# Designing a nanobody against a bacterial DUF6984 domain-containing protein

Target sequence: MKNRRPTVQELSLIEFLVANAFVKIKDNWNGKLLVKPMSDGDMGSLCLCTDDRVSEEKRFFGKIASECKFVDKDGVVVIASLIIDTDGNLFELDIWKTNFEKLIEIPLTFEYLT

Starting nanobody, numbered sequentially like the target: QVQLQESGGGLVQAGGSLRLSCAASGHFRGSQYVGWFRQAPGKEREFVGAINWRGLFTSYADSVKDRFTISRDNAKNTVYLEMNNLKPEDTAVYYCAAKVRLEEDDDDGERYVYWGQGTQVTVSS

Predicted starting complex, target first:
């Protein structure tokens, strides 16, 4: 609904994914990142934008730039995917808890998917 | 809207094989995930396995690992569960579920989880 600054855990996950992206991330997003929680069953997925682009009209899904996995507090594997739009800018953090339940907590460590 | 329909269930003898299908109607883009679940009589629904949109990541419950394989056919919008070396304890109603991004993407960024109605698999000894 409303854009906000990411939590420390959200930012940590996004930074991890950006650091290992398969493709070039075009926007200079450091310090400018805003997030908006998605209606995804509380799995923690976020729309991403920079604060200088909040009013951009339409942005379109481009491609997955990076993926990782982690284990939630209940032992369930979670897949996180960083998505860029068709212009190469940060677009979405897609979080999929693999049993389709609510995400409990983003941890401190992650593993790249290879 | 997206609808999911499972098919391919039936009666099979222990040690046999069966292939379930989860056909999706509707359009979705980007990250989408399909999971298989099962529920035996008197038990809670349990996770069986899952696959991401591109088919590059699969995950399986320990009880079915090395016996079940999930695959996809993008042209048919269909995900498959290939079950081999079936055991009586695999008897259950099998459900597919999908987490999708709808084709009409806008700034709202909505994602949805859809469930199929289930298909019965019965493994006789």
């Amino acid at each position: 609904m409303k854009n906000r600054r990411p939590t420390v855990q959200e930012l940590s996950l996004i930074e991890f994914l950006v650091a290992n992206a398969f493709v070039k991330i075009k926007d200079n997003w450091n310090g400018k990142l805003l997030v908006k929680p998605m209606s995804d069953g509380d799995m923690g997925s976020l729309c991403l934008c920079t604060d200088d682009r909040v009013s951009e009209e339409k942005r379109f899904f481009g491609k997955i730039a990076s993926e990782c996995k982690f284990v939630d507090k209940d032992g369930v594997v979670v897949i996180a995917s960083l998505i860029i739009d068709t212009d190469g800018n940060l677009f979405e953090l897609d979080i999929w808890k693999t049993n389709f339940e609510k995400l409990i907590e983003i941890p401190l460590t992650f593993e790249y998917l290879t | 809207q997206v609808q999911l329909q499972e098919s391919g269930g039936g009666l099979v003898q222990a040690g046999g094989s069966l292939r379930l299908s989860c056909a999706a109607s509707g359009h979705f883009r980007g990250s989408q995930y399909v999971g298989w679940f099962r529920q035996a009589p008197g038990k809670e629904r349990e996770f069986v396995g899952a696959i991401n949109w591109r088919g590059l990541f699969t995950s399986y419950a320990d009880s079915v690992k090395d016996r079940f394989t999930i695959s996809r056919d993008n042209a048919k919008n269909t995900v498959y569960l290939e079950m081999n070396n079936l055991k009586p304890e695999d008897t259950a109603v099998y459900y597919c579920a999908a987490k999708v991004r709808l084709e009409e993407d806008d700034d709202d960024g909505e994602r949805y989880v859809y469930w199929g109605q289930g298909t019965q698999v019965t493994v006789s000894s």

All structures and binding effects here are computed predictions, not experimental findings.

## Step 1

Problem: How does Glu103Arg/Asp107Asn in CDR3 compare with the starting nanobody, the first reference?

Solution: It scores above it and becomes the reference. Arg103 lands near the like-charged target Lys58, and position 107 loses its backbone hydrogen bond to target Lys36. Gains elsewhere may compensate: binder Glu104 bonds backbone to backbone with target Phe61, and binder Phe57 reaches target Val77.

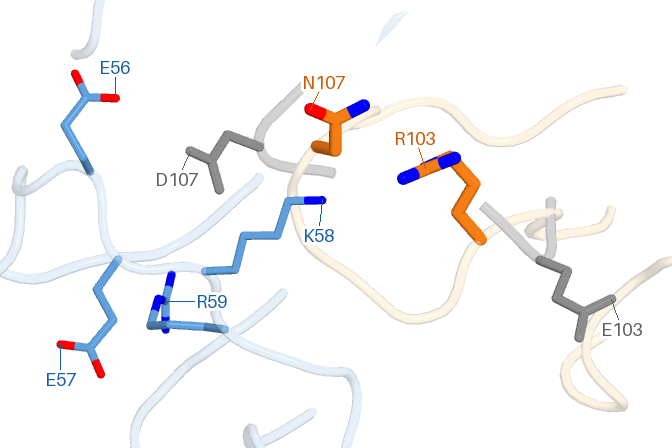
Glu103Arg/Asp107Asn near target Lys58 and Arg59, with old side chains gray, new ones orange and target residues blue. Here and below, any dashes link polar atoms that lie close in one sampled model; some don't hold up in repeat predictions, and the text doesn't count them.

## Step 2

Problem: What does Asn107Gln/Gly109Leu/Val113Phe do in CDR3?

Solution: It is predicted to weaken binding sharply. Val113 rests against target Phe100 in the reference, but the variant has no reliable pose, so the cause is unclear.

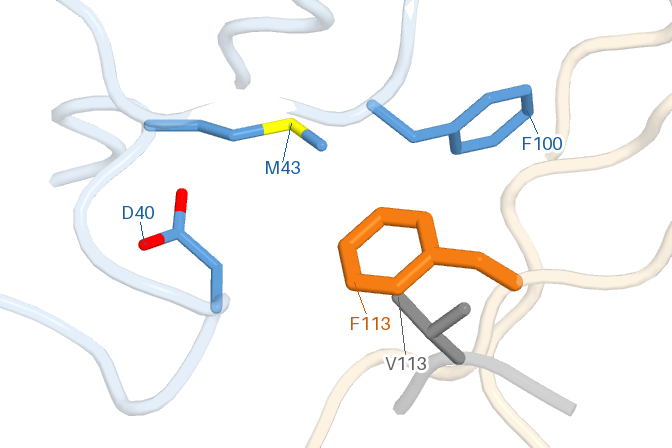
Val113Phe with target Asp40, Met43 and Phe100.

## Step 3

Problem: How does Tyr33Asn/Arg54Ser, spanning CDR1 and CDR2, fare?

Solution: The pair is computed to be favorable and is kept. Asn33 retains contact with target Trp96 but gives up tyrosine's hydrogen bonds to target Ser81 and Asp94. Arg54 had only grazed target Glu67, which now bonds to binder Trp53. Smaller side chains may let their neighbors settle.

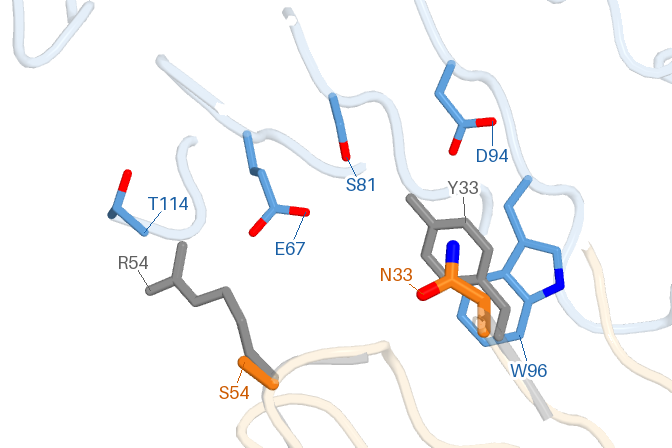
Tyr33Asn/Arg54Ser with target Glu67, Ser81, Asp94 and Trp96.

## Step 4

Problem: What follows from Gly35Leu/Ala97Trp in CDR1 and CDR3?

Solution: The variant scores far below the reference. Both larger side chains press on target Phe100, the pose shifts, and framework Phe37 and Phe47 lose target Asn99. Crowding is a likely cause.

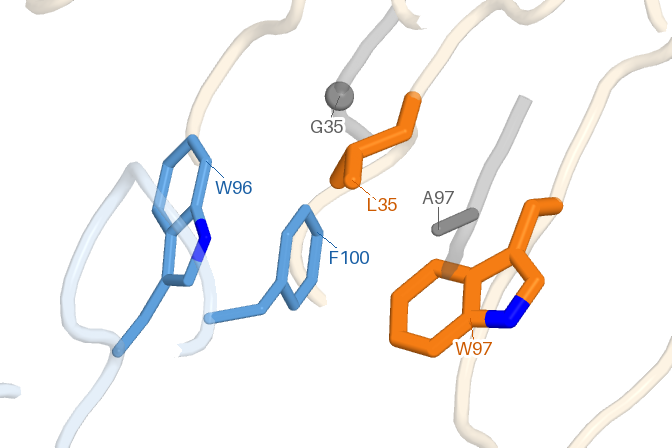
Gly35Leu/Ala97Trp with target Trp96 and Phe100.

## Step 5

Problem: What is the effect of Asn33Lys/Ile51Val in CDR1 and CDR2?

Solution: Binding is predicted to weaken. Lys33 adds a salt bridge to target Asp94, but binder Trp53 loses target Glu67. Position 51 stays marginal. Lysine may crowd an aspartate already paired with binder Lys99 and Arg101.

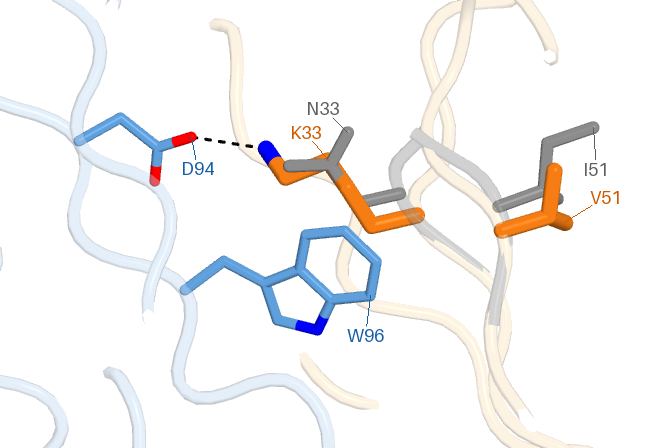
Asn33Lys/Ile51Val with target Asp94 and Trp96.

## Step 6

Problem: How does Asn33Leu/Val34Phe in CDR1 compare?

Solution: It scores below the reference. Leu33 meets target Trp96 as asparagine does, while Phe34 hardly reaches it. Binder Arg101 loses its salt bridge to target Asp94, suggesting an indirect cost.

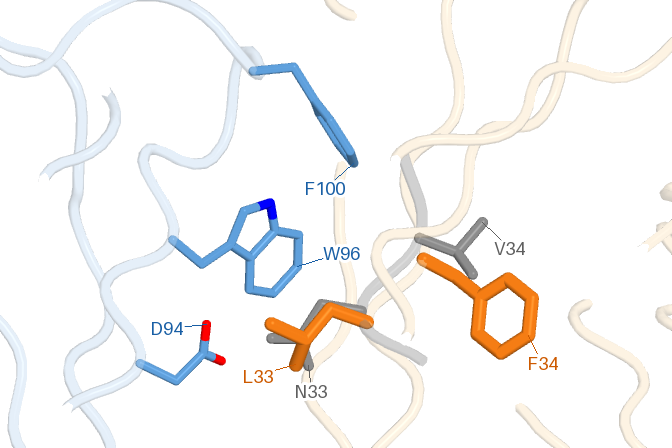
Asn33Leu/Val34Phe with target Asp94, Trp96 and Phe100.

## Step 7

Problem: What does Lys99Arg do in CDR3?

Solution: This replacement is predicted to strengthen binding and is carried forward. Arginine keeps lysine's salt bridges to target Asp40 and Asp94 and its hydrogen bond to the target Ile95 backbone. No contact is added, but its broad, flat charged group may span the two acids better.

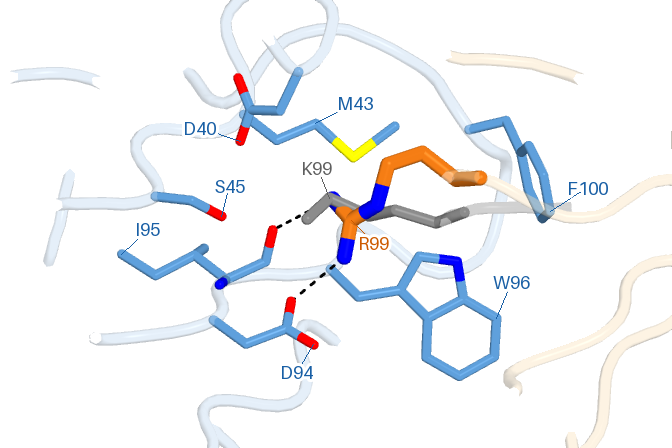
Lys99Arg with target Asp40, Asp94, Ile95 and Trp96.

## Step 8

Problem: How does Leu56Phe/Phe57Ile/Asp106Glu fare across CDR2 and CDR3?

Solution: The combination is computed to be unfavorable. Ile57 keeps target Ile79 but trades target Val77 and Thr98 for Leu113. The other two positions contribute little contact, so the missing ring may matter.

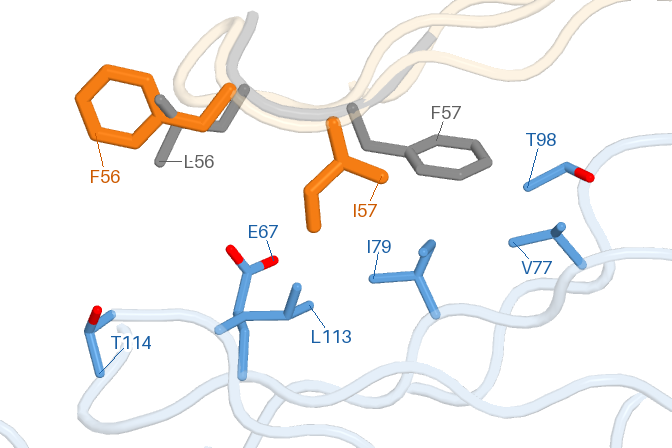
Leu56Phe/Phe57Ile with target Val77, Ile79, Thr98 and Leu113.

## Step 9

Problem: What comes of Val113Ile in CDR3?

Solution: It scores level with the reference and is not adopted. Both branched side chains lie against target Phe100, which apparently tolerates the extra carbon.

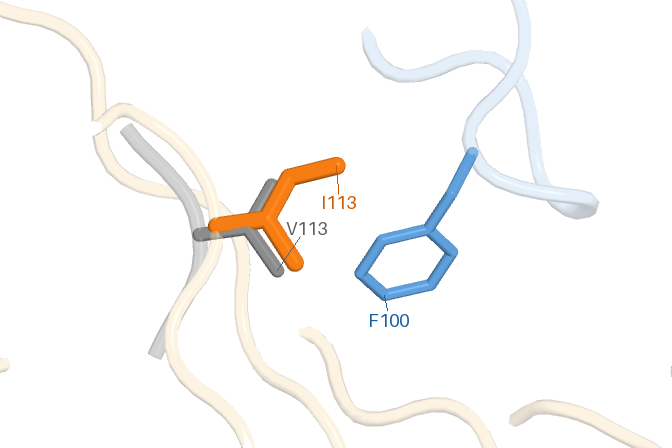
Val113Ile with target Phe100.

## Step 10

Problem: What is the effect of Ala97Ser/Arg101Lys in CDR3?

Solution: The pair is predicted to weaken binding. Lys101 preserves salt bridges to target Glu92 and Asp94, while Ser97 loses most of alanine's contact with target Phe100. A polar hydroxyl may suit that ring poorly, though neither replacement is isolated.

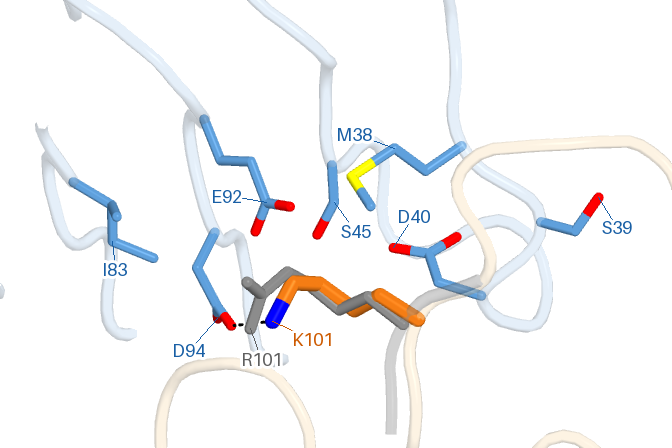
Arg101Lys with target Met38, Glu92 and Asp94.

## Step 11

Problem: How does Arg29Lys/Phe57Leu in CDR1 and CDR2 compare?

Solution: It scores below the reference. Lys29 drops arginine's salt bridge to target Glu92, and Leu57 leaves target Val77 and Thr98 for Glu67 and Leu113. Either loss could be responsible.

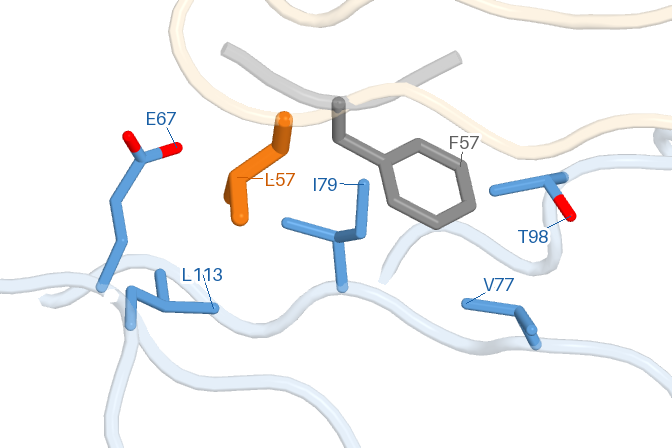
Phe57Leu with target Glu67, Val77, Ile79 and Leu113.

## Step 12

Problem: What does Ile51Leu/Phe57Tyr do in CDR2?

Solution: It is computed to be strongly unfavorable. Tyr57 keeps phenylalanine's contacts and adds target Lys69 and Leu113, while position 51 remains peripheral. Binder Trp53 loses target Glu67 as its neighbors take over, hinting at a rearranged loop, but the contacts do not explain so large a drop.

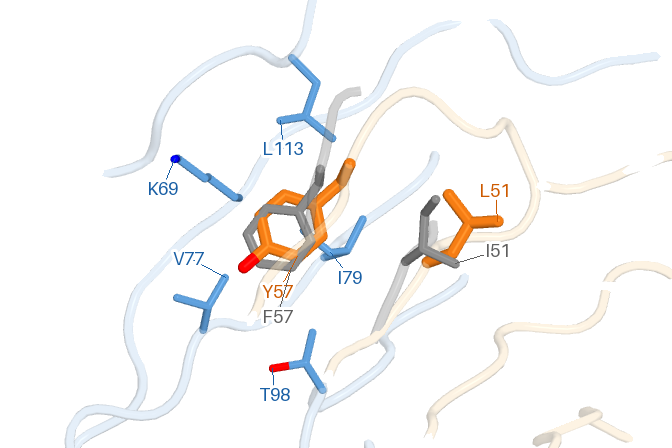
Ile51Leu/Phe57Tyr with target Lys69, Val77, Ile79 and Leu113.

## Step 13

Problem: What follows from Gly30Glu/Ile51Leu/Tyr112Trp, one replacement in each CDR?

Solution: Predicted binding weakens. Trp112 contacts target Phe100 instead of Asp40 and Gly41, while positions 30 and 51 still only brush the target. Leu51 also appears in step 12, so tryptophan cannot be singled out.

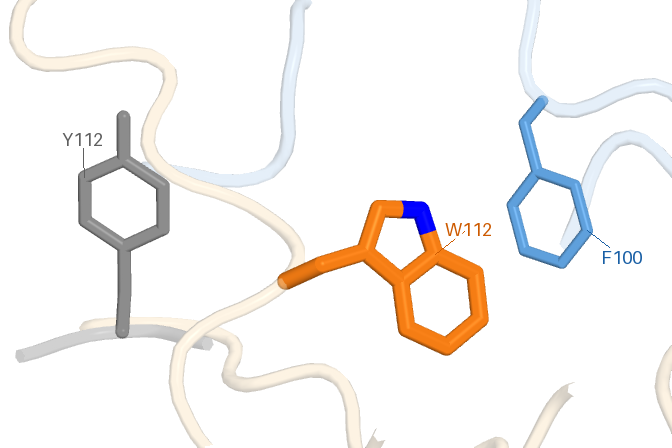
Tyr112Trp with target Phe100, the old binder overlaid on the new pose.

## Step 14

Problem: How does Trp53Arg/Glu110Tyr/Arg111Tyr fare across CDR2 and CDR3?

Solution: It scores above the reference and takes its place. Arg53 exchanges tryptophan's hydrogen bond to target Glu67 for a salt bridge to target Asp94. Positions 110 and 111, previously without stable contacts, both engage. Tyr110 rests on target Ser39, while Tyr111 covers target Met38, Asp40 and Asp94 and hydrogen-bonds to target Glu92 and the Ser39 backbone. Tyrosine's ring and hydroxyl plausibly suit this mixed surface, though the credit is shared.

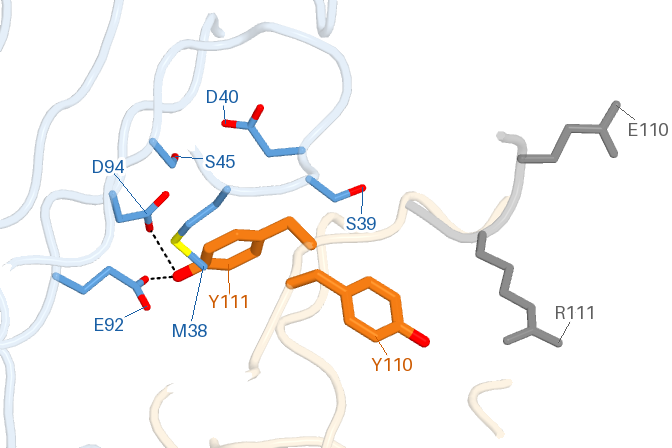
Glu110Tyr/Arg111Tyr with target Met38, Ser39 and Glu92, the old binder overlaid on the new pose.

## Step 15

Problem: What comes of Phe57Ala/Gly109Ala in CDR2 and CDR3?

Solution: The pair is computed to be unfavorable. Ala57 touches only target Leu113, abandoning target Lys69, Val77 and Ile79, and position 109 still just skims target Met38. Lost hydrophobic packing is the likelier cause.

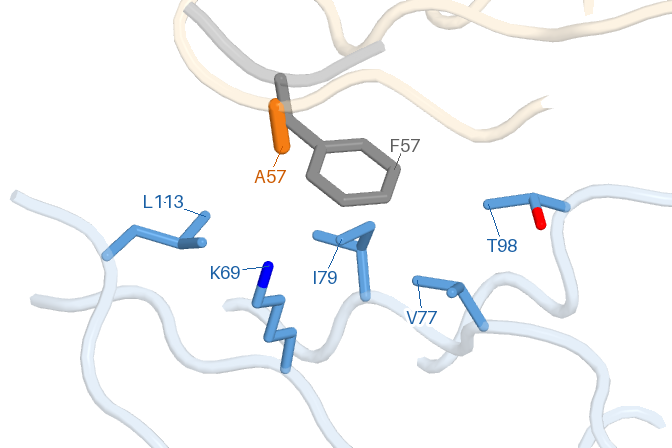
Phe57Ala with target Lys69, Val77, Ile79 and Leu113.

## Step 16

Problem: How does Ser59Leu/Asn107Tyr/Asp108Leu in CDR2 and CDR3 compare?

Solution: It scores below the reference. Asn107 by now hydrogen-bonds to the target Arg59 backbone, whereas Tyr107 only leans on target Glu56. Leu59 reaches target Val77 as binder Phe57 loses it, and Leu108 finds no partner. The lost bonds may outweigh the new packing.

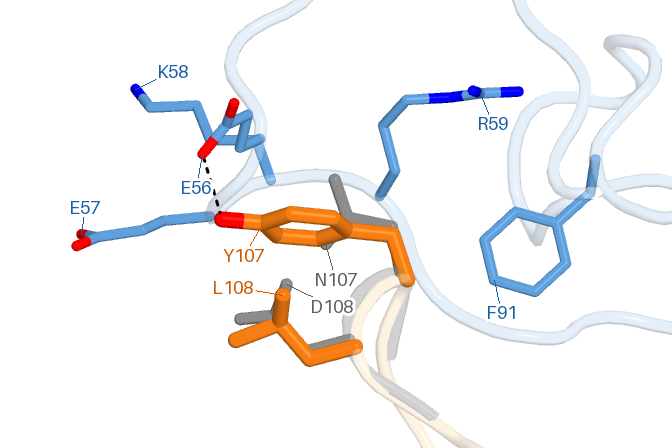
Asn107Tyr/Asp108Leu with target Glu56, Arg59 and Phe91.

## Step 17

Problem: What does Asp105Thr do in CDR3?

Solution: It is predicted to weaken binding. Thr105 touches target Phe60, but the backbone bond to target Phe61 passes to binder Glu104, and binder Asp106 loses its salt bridge to target Lys58. Aspartate seems to hold the loop in register.

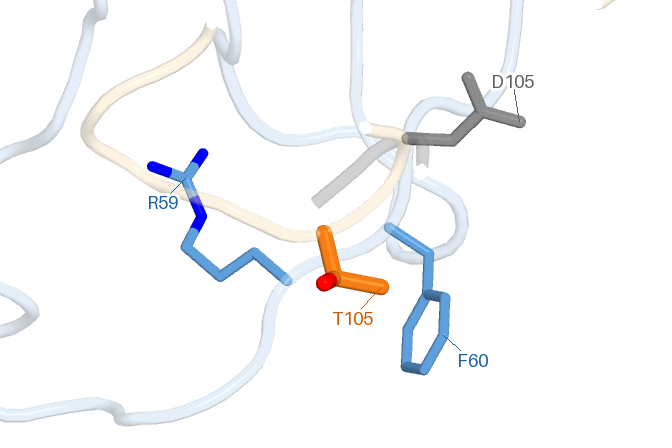
Asp105Thr with target Arg59 and Phe60, the old binder overlaid on the new pose.

## Step 18

Problem: What is the effect of Tyr110Met in CDR3?

Solution: The replacement is computed to be unfavorable. Methionine still meets target Ser39, but binder Asp105 loses its backbone bond to target Phe61 and takes over target Lys58 from binder Asp106. The rigid ring may help organize the loop.

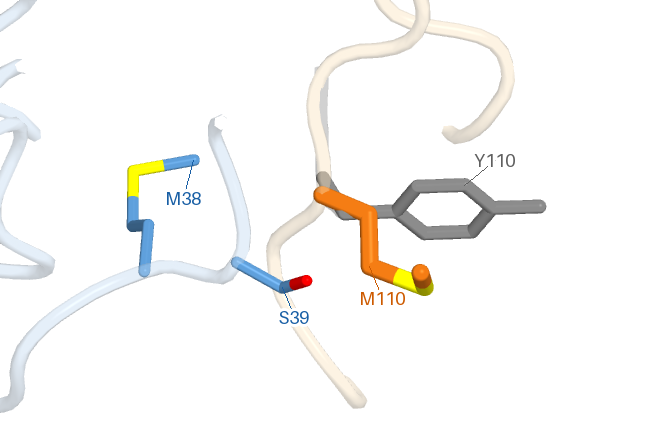
Tyr110Met with target Met38 and Ser39.

## The final design

The best design comes from step 14. It carries Tyr33Asn/Trp53Arg/Arg54Ser/Lys99Arg/Glu103Arg/Asp107Asn/Glu110Tyr/Arg111Tyr and scores far above the start, with a confidently predicted interface.

Final sequence: QVQLQESGGGLVQAGGSLRLSCAASGHFRGSQNVGWFRQAPGKEREFVGAINRSGLFTSYADSVKDRFTISRDNAKNTVYLEMNNLKPEDTAVYYCAARVRLREDDNDGYYYVYWGQGTQVTVSS

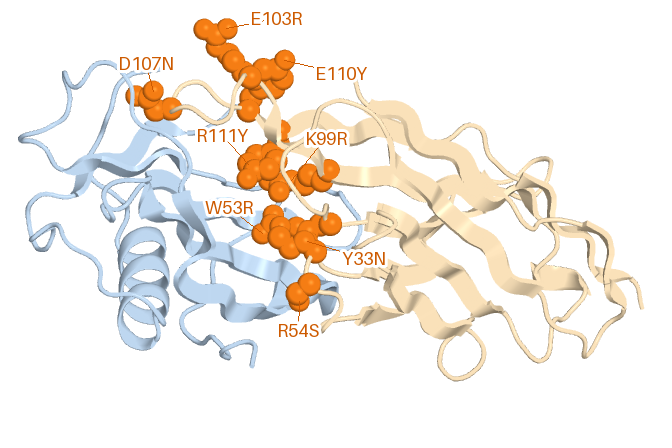
The final complex, target pale blue and binder pale orange, with side chains that differ from the start as orange spheres.

## What this target wants

The predictions favor arginines at binder positions 53, 99 and 101 facing the target's acidic Asp40, Glu92 and Asp94, with tyrosines at 110 and 111 along target Met38 to Asp40. They also favor short polar side chains at binder 105 to 107, where Asp105, Asp106 and Asn107 hold target Lys58 to Phe61. Single replacements directly support Arg99, Asp105 and Tyr110, while the other preferences rest on combinations.

For packing, the models prefer binder Phe57 over target Val77 and Ile79, and a compact Asn33 beside target Trp96. Around target Phe100, they favor framework Phe37, small residues at binder 35 and 97, and valine or isoleucine at 113, with framework Phe47 against neighboring target Asn99.

The predictions discourage adding bulk near target Phe100, replacing binder Phe57, and disturbing CDR3's backbone bonds. An extra contact or salt bridge does not by itself ensure stronger predicted binding.